# A minibinder for a cyanobacterial RES domain-containing protein

The target, a RES domain-containing protein from Cyanophyceae: MAPQEPLEEPLAPHPEPPPDFGSRSLPVVESNSPWYRLNPARYSSALFFDRSGRGRFDGAELGYGILYVGADEYAAFIECFGRVHGARGVAESALQMRNLVRITSARPLLLADLTGSGLVKLGADSRIASGPYLMARKWAQAIWEHPSAVDGLRYHSRHDDTRICCGLFDRTRSLLREENLGNLVEQHPVLLAQMLAHYDYGLL

The starting binder, 73 residues long: KSLREYQNDREELKGGFENLMSKPRKSVSALKFVLRVLKRLRREVEENFGSDAAKELVAKIETLMAEVEEALQ

In silico complex, binder last:
Amino acid sequence: MAPQEPLEEPLAPHPEPPPDFGSRSLPVVESNSPWYRLNPARYSSALFFDRSGRGRFDGAELGYGILYVGADEYAAFIECFGRVHGARGVAESALQMRNLVRITSARPLLLADLTGSGLVKLGADSRIASGPYLMARKWAQAIWEHPSAVDGLRYHSRHDDTRICCGLFDRTRSLLREENLGNLVEQHPVLLAQMLAHYDYGLL
Amino acid sequence: KSLREYQNDREELKGGFENLMSKPRKSVSALKFVLRVLKRLRREVEENFGSDAAKELVAKIETLMAEVEEALQ
């Protein structure tokens, strides 16, 4: 069988949410606590629903807040310290300035699934989690507004696509609790050693 | 912290060391950190436990420390 000649058209931009998005079924997954965040140690709480408009799924124009968490400690680690431009490690002082925080909820959360087949069902592709922020924010806004009133969204880390991250909408605020577990260097040195080995990072 | 938790920590550090040693290029700073943590575990076990099981764990920690020290030469 002869191979088909590839199309020479330019890559299509990531689609916008369709006009009838609110009438379509969302792909939803149940997510159970705990989740993890490496939160700057200068803050007394990690339960800060960001409205700055700087995050991938932020809703700054429309006023909802979002809390970014990892589904495990490795996701929280790599979201903070993921390699950019060939960096080969993480500074010990940078690790000491952040606390590992465990976040739990009073019930399982229902998240829009932006992973795997969820992308196809949504009418999106993987660029929603790795591509331009402007498009990602349009989808996050549409999901937040969807009649399902989901608790947040679930996506792959762009630094390590085997790790799951979640964005929790501020409508979950009353459900969440936090436990400050301290920094990785002093309070979790065995975990840190495993993370360094896993990602082949030095400790600078 | 229980002696069982220290035993698990030592096993996890052994796994981490083996992972670091499987790489084409070994990270000296990561290996030094593993050694630093092993020294901390040994001290804490010695300070808080006196049983025969604790002495056996200290010996296992010291064996792993020697392996890490050899890799750093």
């Amino acid at each position: 069988m002869a191979p088909q000649e590839p199309l020479e058209e330019p890559l299509a931009p990531h689609p916008e949410p369709p006009p009838d998005f609110g009438s379509r079924s969302l792909p939803v997954v149940e997510s159970n606590s705990p989740w993890y965040r490496l939160n700057p140690a200068r803050y007394s709480s990690a339960l800060f629903f960001d409205r700055s408009g700087r995050g991938r799924f932020d809703g700054a124009e429309l006023g909802y807040g979002i809390l970014y968490v990892g589904a495990d400690e490795y996701a929280a680690f790599i979201e903070c310290f993921g390699r950019v431009h060939g960096a080969r490690g993480v500074a010990e002082s940078a690790l000491q300035m952040r606390n590992l925080v465990r976040i739990t909820s009073a019930r399982p959360l229902l998240l829009a699934d932006l992973t795997g087949s969820g992308l196809v069902k949504l009418g999106a592709d993987s660029r929603i989690a790795s591509g331009p922020y402007l498009m990602a924010r349009k989808w996050a806004q549409a999901i937040w507004e969807h009649p399902s009133a989901v608790d947040g969204l679930r996506y792959h880390s762009r630094h390590d696509d085997t790790r799951i991250c979640c964005g929790l909408f501020d409508r979950t605020r009353s459900l969440l609790r936090e436990e400050n577990l301290g920094n990785l260097v002093e309070q979790h040195p065995v975990l840190l050693a495993q993370m360094l080995a896993h990602y082949d990072y030095g400790l600078l | 912290k229980s002696l069982r938790e220290y035993q698990n920590d030592r096993e996890e550090l052994k796994g981490g060391f083996e992972n670091l040693m499987s790489k084409p290029r070994k990270s000296v700073s990561a290996l030094k950190f593993v050694l630093r943590v092993l020294k901390r575990l040994r001290r804490e076990v010695e300070e808080n436990f006196g049983s025969d099981a604790a002495k056996e764990l200290v010996a296992k920690i010291e064996t792993l420390m020697a392996e890490v020290e050899e890799a750093l030469q």

The site centres on a largely nonpolar target helix, P189 to H198, followed by a loop (D200, Y201) and a short strand (G202, L203). Target E92 and E186 add polar contacts. The binder meets this surface with two helices and their connecting loop. All structures and binding effects described here are predicted by computation; none was measured in a laboratory.

## Along the target helix

F33->Y, in binder helix 2, is predicted to weaken binding greatly. Both rings lie against target P189, L192, A193 and L203, so the likely cost is burying a hydroxyl in a nonpolar patch. F33 stays.

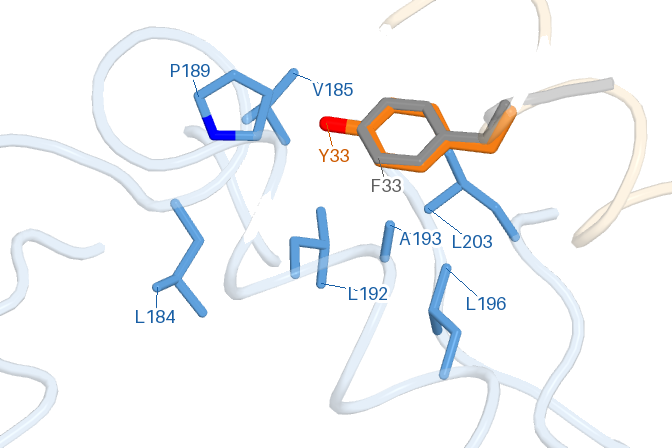
F33->Y, with the old side chain gray, the new one orange, and target residues including P189, L192, A193 and L203 blue. Here and below, any dashes link polar atoms that lie close in one sampled model; the description keeps to bonds found in a majority of the models.

E12->A, in helix 1, is predicted to strengthen binding. Glutamate touches target V190 and Q194, whereas alanine reaches only Q194. Removing a charge beside a valine may help, as may alanine's preference for helices. This mutant becomes the best design so far.

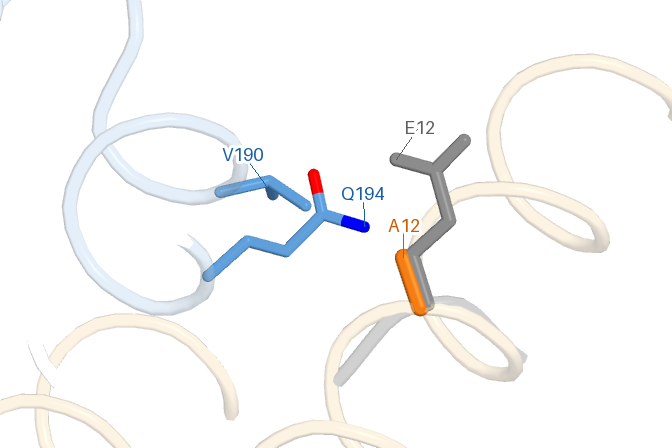
E12->A beside target V190 and Q194.

With N19->H in helix 1 and R40->M in helix 2, predicted binding is weaker. Histidine preserves the hydrogen bond to the backbone of target A197, but binder K23 loses its own. Methionine cannot replace arginine's bond to the target E186 backbone and only grazes target P189. Either loss could matter, and neither mutation is kept.

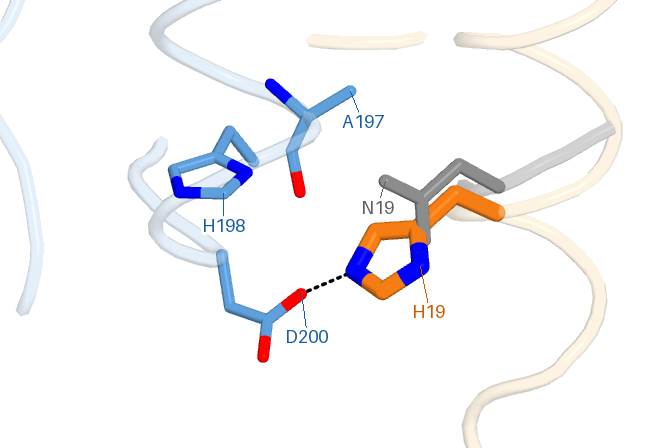
N19->H near target A197, H198 and D200.

D9->Y and L13->M together are predicted to impair binding severely. Both original helix 1 residues rest on target V190. Bulkier replacements may crowd it, but the mutant cannot be placed reliably, so its contacts are unknown. The pair is dropped.

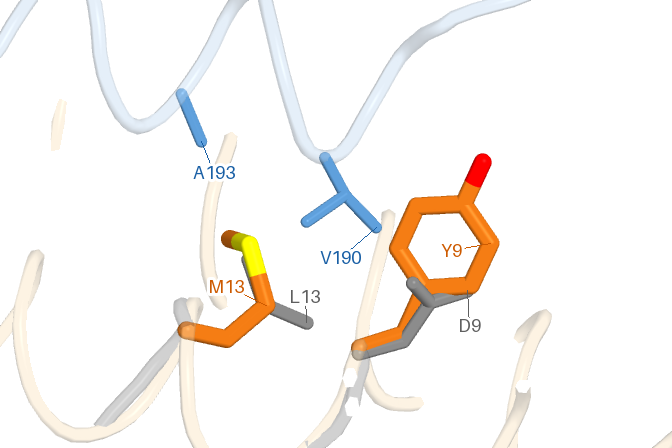
D9->Y and L13->M overlaid on the earlier design's pose, with target V190 and A193.

Pairing N19->H with R36->H makes predicted binding much weaker, and neither is retained. In helix 2, the shorter, mostly neutral H36 gives up arginine's salt bridge to target E92 and finds no lasting partner. H19 again bonds to target A197 while binder K23 ceases to. The salt bridge is a plausible cause, though R36->H is never tested alone.

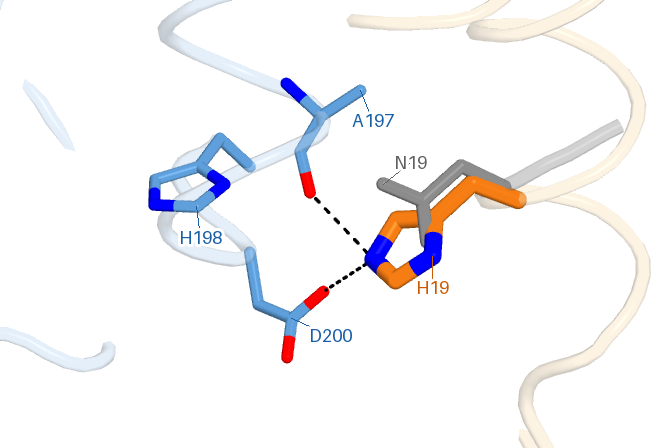
N19->H with target A197, H198 and D200.

V37->W and R40->Y, both in helix 2, are predicted to weaken binding sharply. Valine sits against target P189 and V190, and arginine bonds to the target E186 backbone. Two large rings may not fit here, although there is no dependable model of the bound mutant to check. Both are discarded.

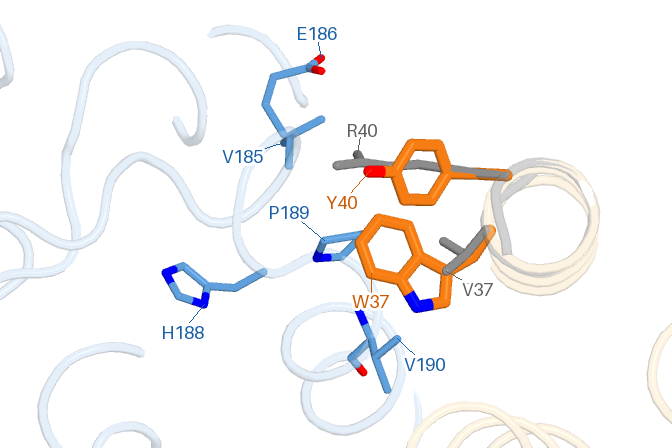
V37->W and R40->Y overlaid on the earlier design's pose, near target E186, P189 and V190.

## The target strand and the end of the helix

For S29->W, early in helix 2, predicted binding is far weaker. Serine touches target L203 and hydrogen-bonds to its backbone; tryptophan instead lies against target G202 and L204. Elsewhere, binder F33 gains contact with target L196, and binder N19 loses its packing against target A197. The new contacts apparently cannot replace a small, well-placed hydroxyl, and S29 stays.

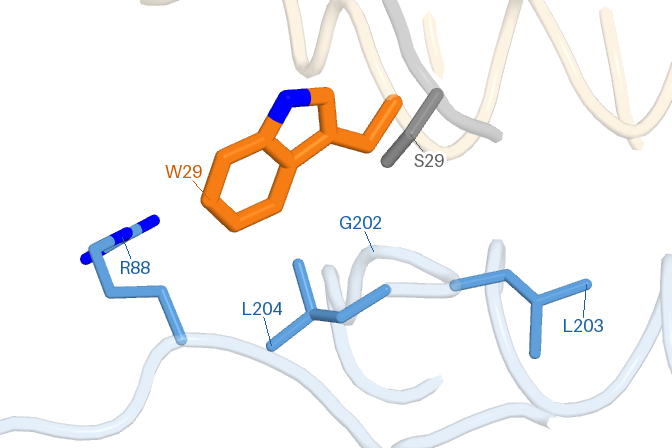
S29->W among target R88, G202, L203 and L204.

G15->E, in helix 1, leaves predicted binding essentially unchanged. Neither residue makes sustained contact with the target, which probably explains the indifference. The best design so far keeps glycine.

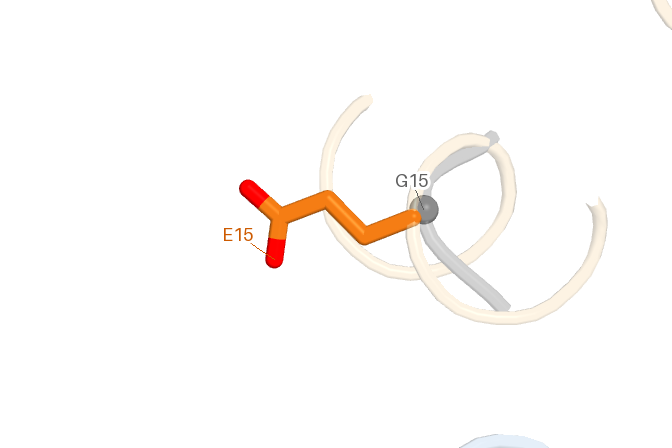
G15->E, with no target residue near enough to draw.

N19->Y with K23->H, in the binder loop, is predicted to impair binding greatly. Tyrosine touches target A197 and H198, and histidine remains against target D200, but both positions lose their hydrogen bonds to the A197 backbone. Exposed carbonyls at a helix end welcome hydrogen-bond donors, so packing alone may be a poor substitute. Neither mutation is kept.

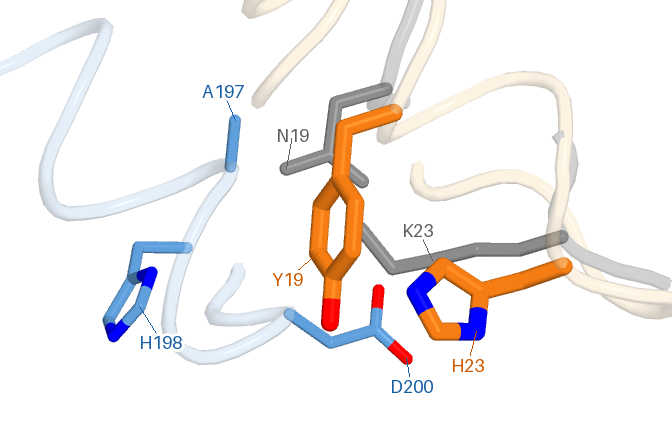
N19->Y and K23->H around target A197, H198 and D200.

N19->Q and A30->V are predicted to improve binding. In helix 2, alanine only brushes target Y201 and L203, whereas valine settles against target L196 and G202. Glutamine still touches target A197 but loses asparagine's hydrogen bond. Better nonpolar filling is a reasonable explanation, though the two effects cannot be separated. Both mutations carry forward.

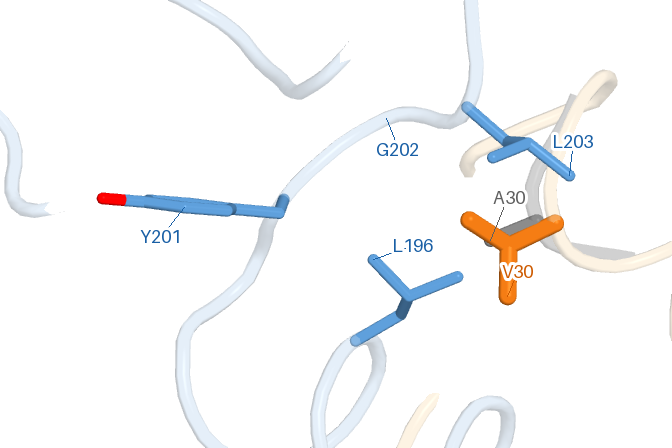
A30->V beside target L196, Y201, G202 and L203.

## The nonpolar patch around target P189

With S29->M and F33->M, predicted binding is much weaker. The pair removes both the hydroxyl that bonds to target L203 and the ring covering target P189, L192, A193 and L203. Flexible methionines may replace neither, but the mutant's placement is too uncertain to tell. Both are set aside.

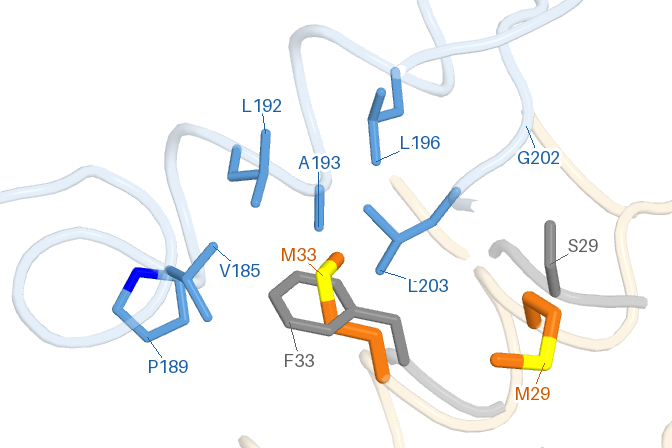
S29->M and F33->M with target residues including P189, L192, A193 and L203.

D9->W plus V37->F is predicted to weaken binding substantially, and neither is adopted. The positions keep their respective target partners, V190 and P189. Binder A12 gains packing against target V190, and binder K23 against target A197, but binder F33 loses target A193. The larger rings may shift the binder enough to disturb its central fit.

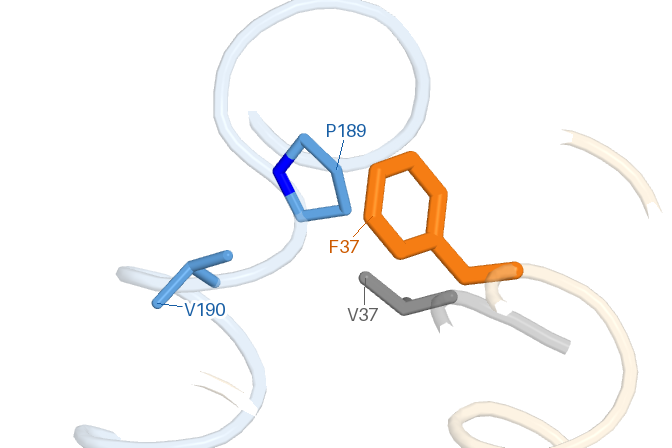
V37->F next to target P189 and V190.

## Around the target loop

K23->Y and S27->N, both in the binder loop, are predicted to strengthen binding. Tyrosine gives up lysine's salt bridge to target D200 but still rests against it, and hydrogen-bonds to the target backbone at H198 as well as A197. Where serine hardly reaches target Y201 and G202, asparagine bonds to target D200 and the Y201 backbone. Binder Q19 also gains a bond to the H198 backbone. This network plausibly outweighs the lost salt bridge, and both mutations join the best design so far.

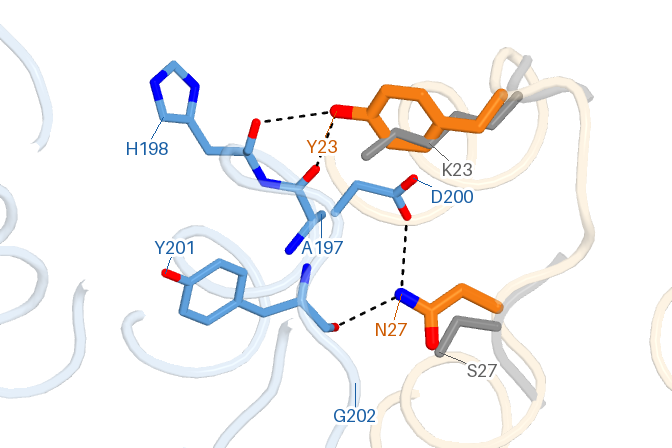
K23->Y and S27->N with target A197, H198, D200, Y201 and G202.

L20->W, in helix 1, is predicted to impair binding. Leucine contacts target A197, while tryptophan also reaches target L196, D200 and Y201. However, binder Q19 and N27 lose their hydrogen bonds to the target, suggesting that the ring gains surface by displacing its polar neighbours. L20 stays.

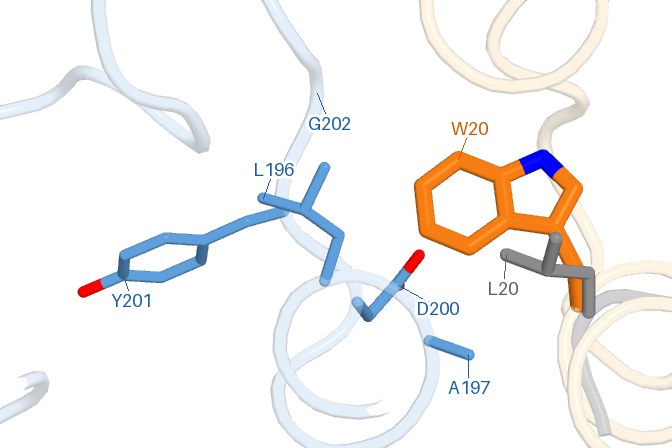
L20->W near target L196, A197, D200 and Y201.

After Q19->Y and V30->I, predicted binding is far weaker. Tyrosine touches target A197 and H198 but lacks glutamine's bond to the H198 backbone. Isoleucine adds target Y201 and L203 to valine's contacts. The lost bond, crowding or both could be responsible, and the pair is dropped.

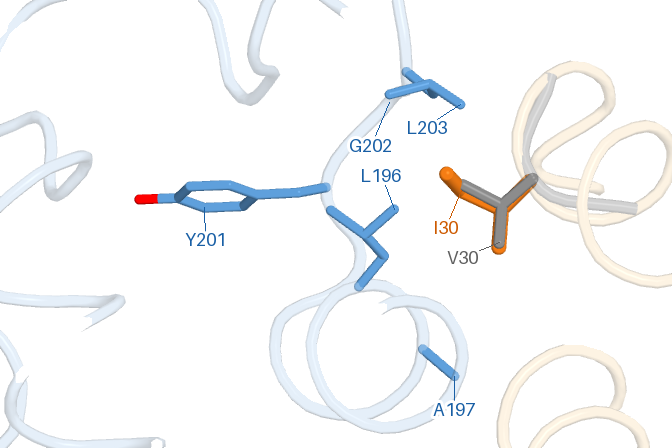
V30->I among target L196, Y201, G202 and L203.

## The whole interface

The best design overall carries E12->A, N19->Q, K23->Y, S27->N and A30->V. Its predicted binding is much stronger than the starting binder's, and its interface is modelled with confidence.

Its sequence: KSLREYQNDREALKGGFEQLMSYPRKNVSVLKFVLRVLKRLRREVEENFGSDAAKELVAKIETLMAEVEEALQ

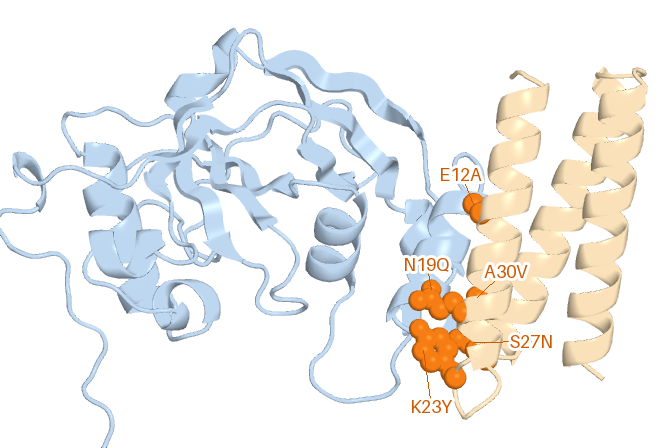
The final complex, with the target pale blue, the binder pale orange and the mutated side chains as orange spheres.

The predictions favor a closely fitted nonpolar centre: binder F33 on target P189, L192, A193 and L203, surrounded by the modest side chains of binder L13, L20, V30 and V37, with a small alanine at position 12.

Around that centre, they favor side chains that hydrogen-bond to the target backbone. Binder Q19 and Y23 meet the end of the target helix, N27 meets its loop, S29 its strand, and R40 its E186. Binder R36 supplies a positive charge for target E92.

The predictions argue against a hydroxyl on the ring at binder position 33 and against tryptophan at 20 or 29. Aromatic residues at 9, 19 and 37, and replacements for R36 or R40, also fare poorly, though only paired mutations test them. On this surface, extra bulk that costs a backbone hydrogen bond consistently accompanies weaker predicted binding.